Q: The target is uracil phosphoribosyltransferase from Alphaproteobacteria.

Target sequence: MLTLIKSPFIDYKLTILRNKKTRNSLFRQTMNEISYLIAGEVLKFYKYNKITIETPITKTRGTNLSEKIIIVPILRAGLGLIEGFVKFLPNVEKGHIGLYRNEQTYQPVEYLCKLPKVGNKHIIVLDPMLATGNSSSAAIDLVKKNGVKISNIKLVSLLASPEGLKNLRKKQRGLHVFTCSIDKKLNKNKFIVPGLGDAGDRYMGT

Starting minibinder: MKLSELFEKIKELAEELGEEVIFEPFTTESGFNFISIRLVGRIYVYDLDDEDDEELYPYYELDFKIIKEFAEQYR

Modelled complex:
């Protein structure tokens, strides 16, 4: 399933991120801000239980999140999307996946995979740039190797190429994907067009 | 179910709930043909070129269950 996170306010924040004149501090701040909006939309796709609570005045009905979530950024760029989830879920567990591209094969190579105990927990993989889909697919494979069903995995991106979405849909059937934009294409250098450049470098100031 | 059958079920669901549904096709510069489906404040996107991919048919049934659950919960 592909869910599009779109509104005039999301588009406003995306415009700041896309603008080449946006310096590192404003880029980082805006990425963190949009991560709150993204988290608000993604968290709608979980189960909530009815509960009874007591206000200072009276008992009333409430709701509670019934599913346990682990957030897993793909380093480095995925770090830009964690803030919304941590802010809304202050006790959320975190993992980290580090991948680099082999310059000869163009395939992702794991250099880090740190996950808490997964059990029956849900995983949110964070990767702002769904370009070829190869890094995202490799990260999903690592999560699945740790015993997580595809139905318990969501992938959250900021921008996606049509090519990357097609590739990921073939490799990771049944994955629920979120993005704020489906951009026009993937170019010869594997950049999303119009895109925003290198999200990792722009977020980190490298 | 086929992708076209998923679309008919979403239309039927929207009518049953008395909710607006909006189908908006779009094509990317690289030639991908998508359709966006807005229902109850959520946007779902499908590749129209997947109509004949029978490996996706069970997943469209699961997708409809998810779409229905969240559309009914919003009411």
């Amino acid at each position: 399933m592909l869910t599009l996170i779109k509104s005039p306010f999301i588009d406003y924040k995306l415009t700041i991120l896309r603008n080449k004149k946006t310096r590192n501090s404003l880029f980082r701040q805006t990425m963190n801000e949009i991560s709150y909006l993204i988290a608000g939309e993604v968290l709608k796709f979980y189960k909530y239980n009815k509960i009874t609570i007591e206000t200072p005045i009276t008992k009333t009905r409430g709701t509670n999140l019934s599913e346990k979530i682990i957030i897993v950024p793909i380093l480095r760029a995925g770090l830009g999307l964690i803030e919304g989830f941590v802010k809304f879920l202050p006790n959320v567990e975190k993992g980290h996946i580090g991948l680099y591209r082999n310059e000869q094969t163009y395939q992702p190579v794991e250099y880090l995979c740190k996950l808490p105990k997964v059990g029956n927990k849900h995983i949110i993989v964070l990767d702002p740039m769904l370009a070829t889909g190869n890094s995202s697919s490799a990260a999903i494979d690592l999560v699945k190797k740790n015993g997580v069903k595809i139905s318990n995995i969501k992938l959250v991106s900021l921008l996606a190429s049509p090519e990357g979405l097609k590739n990921l849909r073939k490799k990771q059937r049944g994955l629920h994907v979120f993005t704020c934009s489906i951009d026009k294409k993937l170019n010869k250098n594997k950049f999303i067009v119009p895109g925003l450049g290198d999200a990792g470098d722009r977020y980190m100031g490298t | 179910m086929k992708l076209s059958e998923l679309f008919e079920k979403i239309k039927e669901l929207a009518e049953e709930l008395g909710e607006e549904v909006i189908f908006e096709p779009f094509t990317t510069e690289s030639g991908f043909n998508f359709i966006s489906i807005r229902l109850v404040g959520r946007i779902y996107v499908y590749d129209l070129d997947d109509e004949d991919d029978e490996e996706l048919y069970p997943y469209y049934e699961l997708d409809f269950k998810i779409i229905k659950e969240f559309a009914e919960q919003y009411r």

A: Every structure and outcome here comes from computational prediction, with nothing measured in an assay.

Q: What happens with F32M and F70K together? Binder Phe32, on strand 2, rests against target Pro162, Glu163 and Lys166, and Phe70, on helix 2, against target Phe45.

A: The variant scores far below the starting design and has no reliable bound structure. Losing aromatic packing at separate sites may be too much, though either mutation could be responsible.

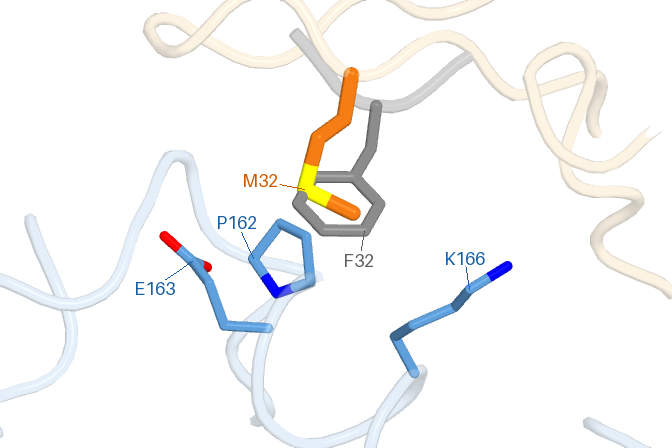
F32M overlaid on the earlier pose near target Pro162, Glu163 and Lys166, with the old side chain gray, the new one orange and target residues blue. These views use one predicted model apiece and draw its polar contacts as dashes; the text follows the consensus of the predictions, so the two can differ.

Q: And Y46F? Binder Tyr46, on strand 3, only grazes target Met1.

A: Predicted affinity is about unchanged, so the tyrosine stays. Phe46 and binder Ile67 now both lie against Met1, but the added nonpolar contact brings no evident benefit.

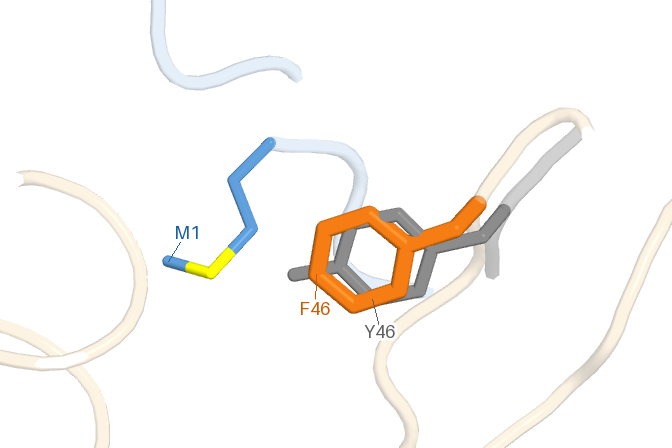
Y46F beside target Met1.

Q: Binder Glu55, on helix 2, lies along target Arg173 and forms a salt bridge with it. What does E55I do?

A: It is predicted to diminish binding sharply, and no dependable pose emerges. Isoleucine offers the arginine no polar partner, and its branching close to the backbone may also suit the helix poorly.

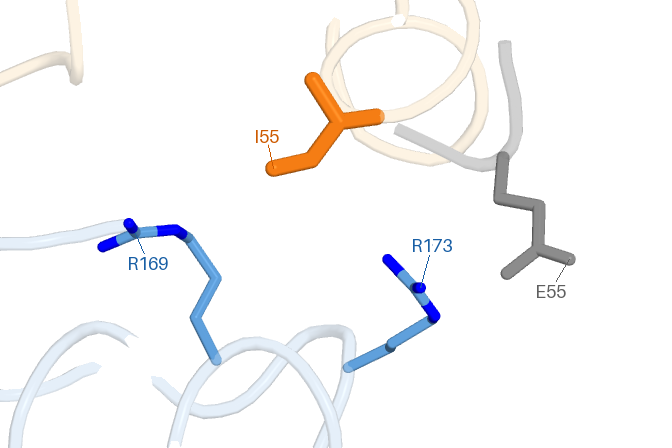
E55I overlaid on the earlier pose near target Arg169 and Arg173.

Q: What about E55Q with F32R, changing both that partner of Arg173 and the ring against target Pro162, Glu163 and Lys166?

A: The pair is computed to be strongly unfavorable, leaving the binder's placement uncertain. Removing an acid and adding a base plausibly clashes with this lysine- and arginine-rich surface, but the two effects cannot be separated.

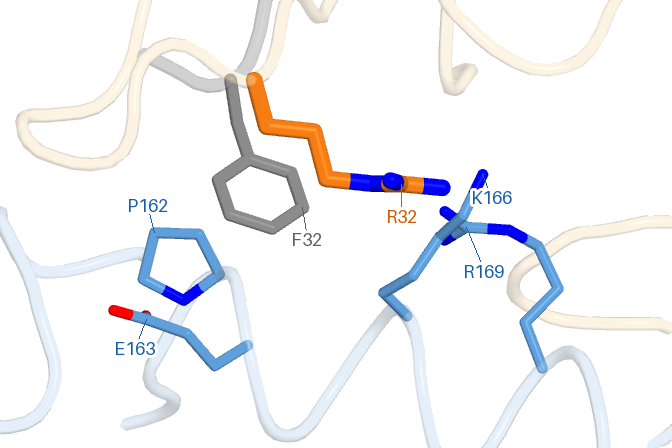
F32R overlaid on the earlier pose near target Pro162, Glu163, Lys166 and Arg169.

Q: Binder Asp63, on helix 2, sits against target Met1. How does D63S fare?

A: Predicted affinity decreases greatly. Serine hardly reaches Met1, and farther away binder Thr28 and Phe34 lose target Pro162, while Phe32 loses Glu163. New hydrogen bonds to target Lys44 do not compensate. Asp63 may help seat the whole binder.

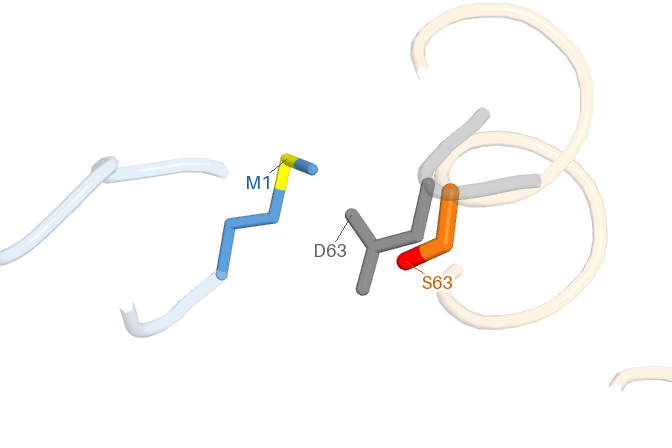
D63S beside target Met1.

Q: What of F26Y with I43V? Binder Phe26, on strand 1, brushes target Ile182. Ile43, on strand 3, pairs its backbone with target Leu4 and also packs against it.

A: This variant scores far below the starting design. Tyr26 still brushes Ile182 and Val43 keeps the pairing and packing with Leu4, so the contacts do not explain the drop.

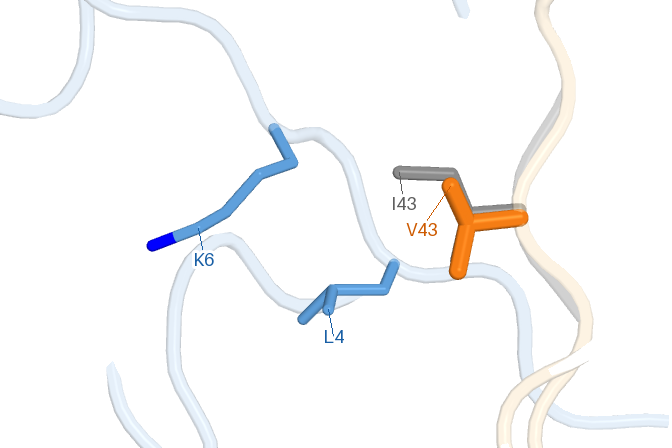
I43V near target Leu4 and Lys6.

Q: Binder Asp47, on strand 3, forms a salt bridge with target Arg169, and Asp50, in the following loop, with Lys166 and Arg169. What follows from D47Q and D50N?

A: Together they are predicted to diminish binding. Gln47 rests against Lys166, Asn50 scarcely meets Arg169, and binder Val45 loses target Leu4. Binder Asp63 picks up a salt bridge to Arg169, but neutral amides are probably poor substitutes for acids at this basic patch.

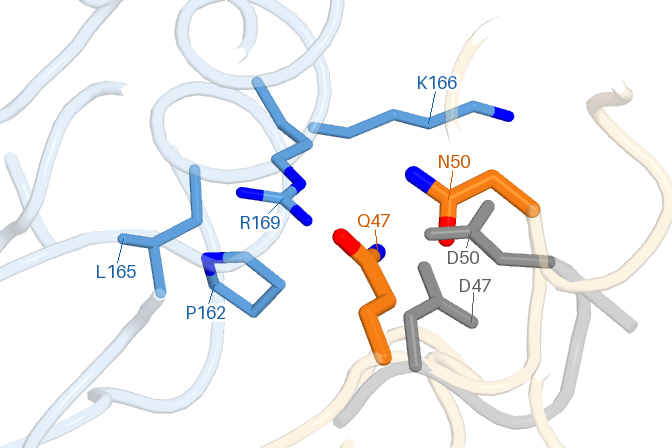
D47Q and D50N near target Pro162, Leu165, Lys166 and Arg169.

Q: And Y60F? Binder Tyr60, on helix 2, makes no consistent contact with the target.

A: Predicted affinity increases, making this the best design so far. Phe60 has no consistent contact either, although binder Asp50 now packs against target Arg169. The benefit may be indirect, and the contacts leave its cause unclear.

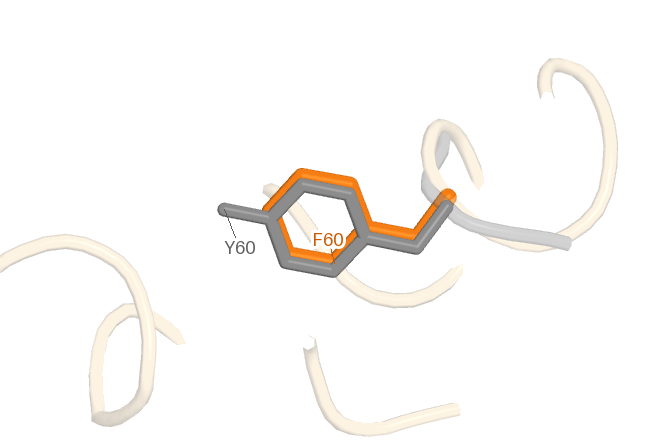
Y60F, with no target residue close enough to be drawn.

Q: With Phe60 in place, what do F32A and R42N do? Binder Phe32 covers target Pro162, Glu163 and Lys166. Arg42, on strand 3, leans on target Phe45 and the like-charged Lys44.

A: The variant scores far below the best design so far. Ala32 just skims Pro162, and Asn42 has only faint contact with target Glu41 and Phe45. Binder Ser30 loses its hydrogen bond to Glu163, and Asp47 its salt bridge to Arg169. Shortening both side chains probably sacrifices too much packing.

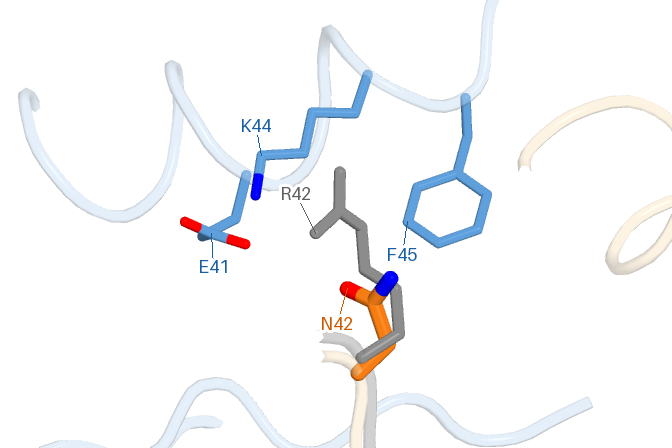
R42N near target Glu41, Lys44 and Phe45.

Q: What about V45K with I67W? Binder Val45, on strand 3, pairs its backbone with target Leu2 and nestles among Leu2, Leu4 and Ile182. Ile67, on helix 2, touches target Met1.

A: Predicted affinity decreases steeply, and no trustworthy complex is found. Lysine would bring charge into a hydrophobic patch, and tryptophan could crowd Met1. Either might disrupt the fit.

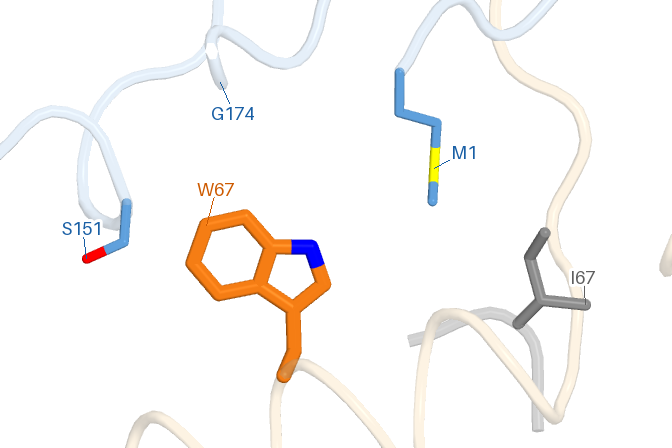
I67W overlaid on the earlier pose near target Met1, Ser151 and Gly174.

Q: How do F34Y and R42Q fare? Binder Phe34, on strand 2, lies against target Pro162, while Arg42 contacts target Lys44 and Phe45.

A: They are predicted to boost binding, and both join the best design so far. Tyr34 stays against Pro162. Gln42 retains Phe45 and hydrogen bonds to target Glu41. Removing the positive charge beside Lys44 while keeping enough length to pack may help, though the tyrosine could also contribute.

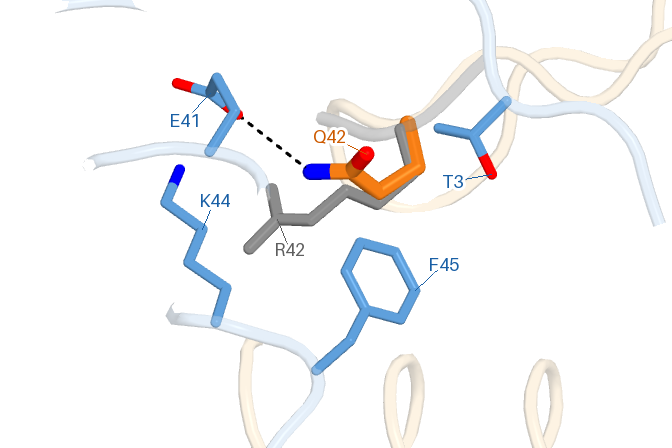
R42Q near target Thr3, Glu41, Lys44 and Phe45.

Q: What if Q42I comes with Y46L? Binder Gln42 has those contacts with Glu41 and Phe45, and Tyr46 is at the fringe of target Met1.

A: The combination is computed to be highly unfavorable. Ile42 keeps Phe45 but cannot hydrogen bond to Glu41, and Leu46 packs against Met1. The binder shifts, parting its Thr28 from target Pro162 and its Glu29 from Lys185. The new side chains may fit locally at the expense of distant contacts.

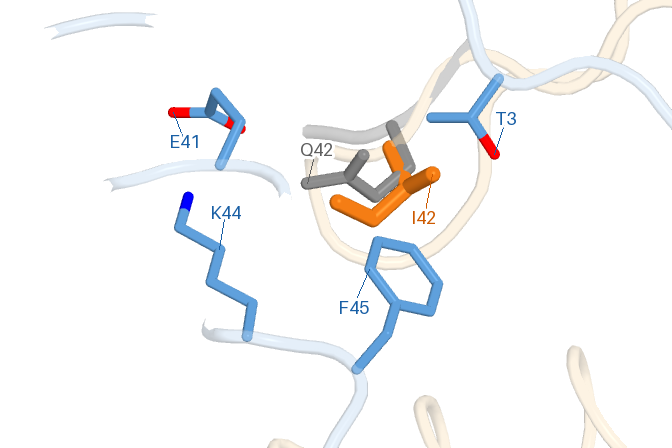
Q42I near target Thr3, Glu41, Lys44 and Phe45.

Q: And Y34I alone, replacing the binder ring that rests on target Pro162?

A: It scores far below the best design so far, without a credible docking position. Both phenylalanine and tyrosine serve here, which suggests that a flat ring fits against the proline in a way that branched isoleucine cannot.

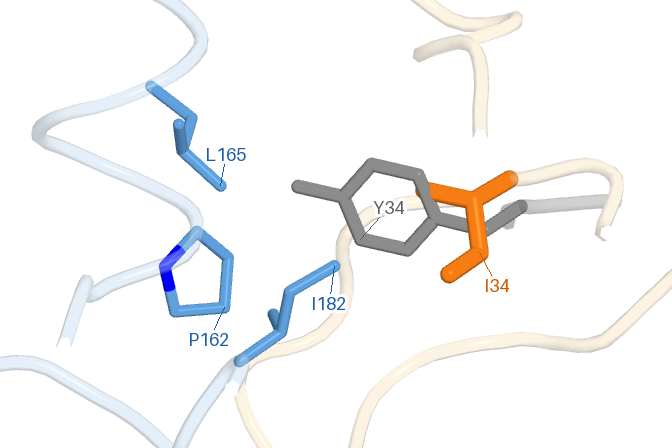
Y34I overlaid on the earlier pose near target Pro162, Leu165 and Ile182.

Q: What do Y59S and F70V do on helix 2? Binder Tyr59 lies against target Arg173 and Gly174, and Phe70 against target Lys44 and Phe45.

A: The pair is computed to be favorable and becomes the best design so far. Ser59 hydrogen bonds to the backbone of Gly174 and Val70 keeps Phe45, although binder Ser30 loses its bond to Glu163. Smaller side chains may let the helix settle more comfortably, but neither mutation can be credited alone.

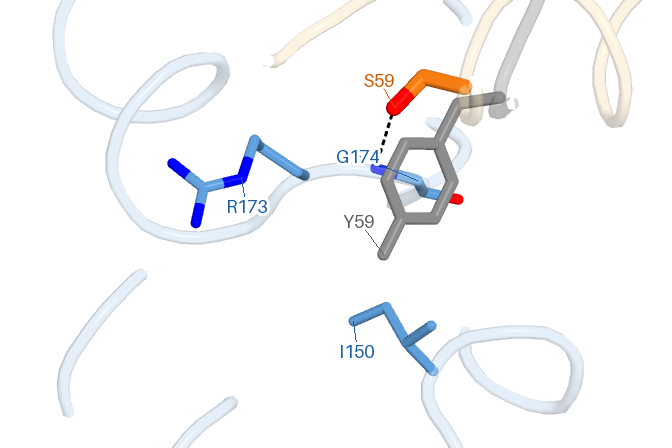
Y59S near target Ile150, Arg173 and Gly174.

Q: Near the end of that helix, binder Gln73 grazes target Tyr46 and Tyr48, and Tyr74 packs against target Lys44. What about Q73P with Y74F?

A: They are predicted to diminish binding severely, and the pose becomes unreliable. Proline lacks the backbone NH that a helix uses and may distort its end, though losing the tyrosine hydroxyl could matter too.

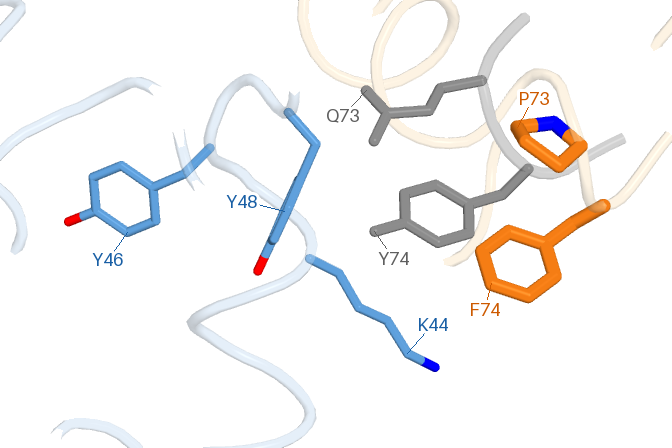
Q73P and Y74F overlaid on the earlier pose near target Lys44, Tyr46 and Tyr48.

Q: How about Y34R with L62V? Binder Tyr34 now covers target Pro162 and Ile182, and Leu62, on helix 2, lightly touches target Gly174.

A: Predicted affinity decreases. Arg34 packs against Pro162 and hydrogen bonds to its backbone but loses Ile182, and Val62 has no lasting contact. Binder Val45 loses target Leu4, and Asp47 trades Arg169 for Lys166. Arginine may replace the ring only partly, though the valine could share the blame.

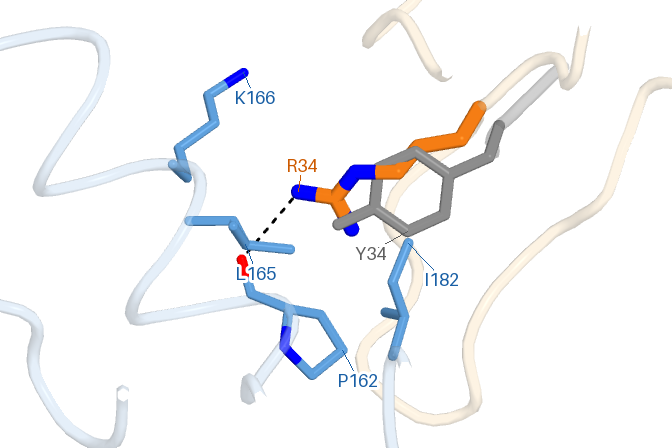
Y34R near target Pro162, Leu165, Lys166 and Ile182.

Q: And E55N with L62M? Binder Glu55 has its salt bridge to target Arg173, and Leu62 its light contact with Gly174.

A: The variant scores about level with the best design so far and is not carried forward. Asn55 still lies against Arg173, and Met62 brushes target Ser151. The salt bridge therefore seems dispensable in this setting, so the earlier drop with isoleucine may reflect shape or polarity more than charge.

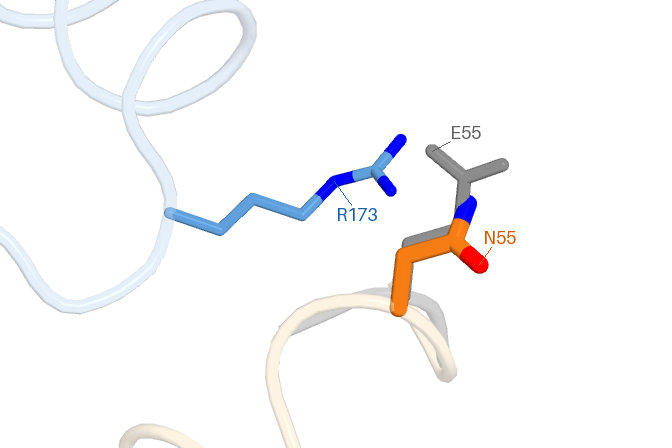
E55N beside target Arg173.

Q: Which design is best overall?

A: The one carrying F34Y, R42Q, Y59S, Y60F and F70V. It scores far above the start, with a confidently predicted interface.

Final sequence: MKLSELFEKIKELAEELGEEVIFEPFTTESGFNYISIRLVGQIYVYDLDDEDDEELYPSFELDFKIIKEVAEQYR

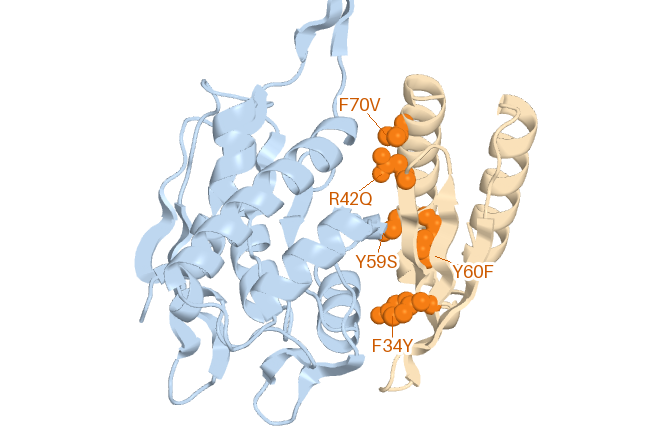
The whole final complex, with the target pale blue, the binder pale orange and side chains that differ from the start as orange spheres.

Q: What does this target want from a binder?

A: The predictions favor a strand that pairs with target Leu2 and Leu4, with hydrophobic Ile43 and Val45 packing there. They also favor aromatic rings at binder positions 32 and 34 against target Pro162, with the clearest evidence at 34. Acids at binder 47 and 50 suit the basic patch around target Arg169, while position 55, facing Arg173, accepts glutamate or asparagine.

Along helix 2, the preferred design has Asp63, Ile66 and Ile67 against target Met1, a small polar Ser59 by target Gly174, Phe60 without direct contact, and nonpolar Val70 on target Phe45. Neutral, polar Gln42 also meets Phe45.

The predictions argue against isoleucine at binder 34 or 55 and serine at 63. With less certainty, because the mutations come in pairs, they disfavor removing the ring at 32, neutralizing both 47 and 50, putting lysine at 45 or 70, and placing proline in the helix.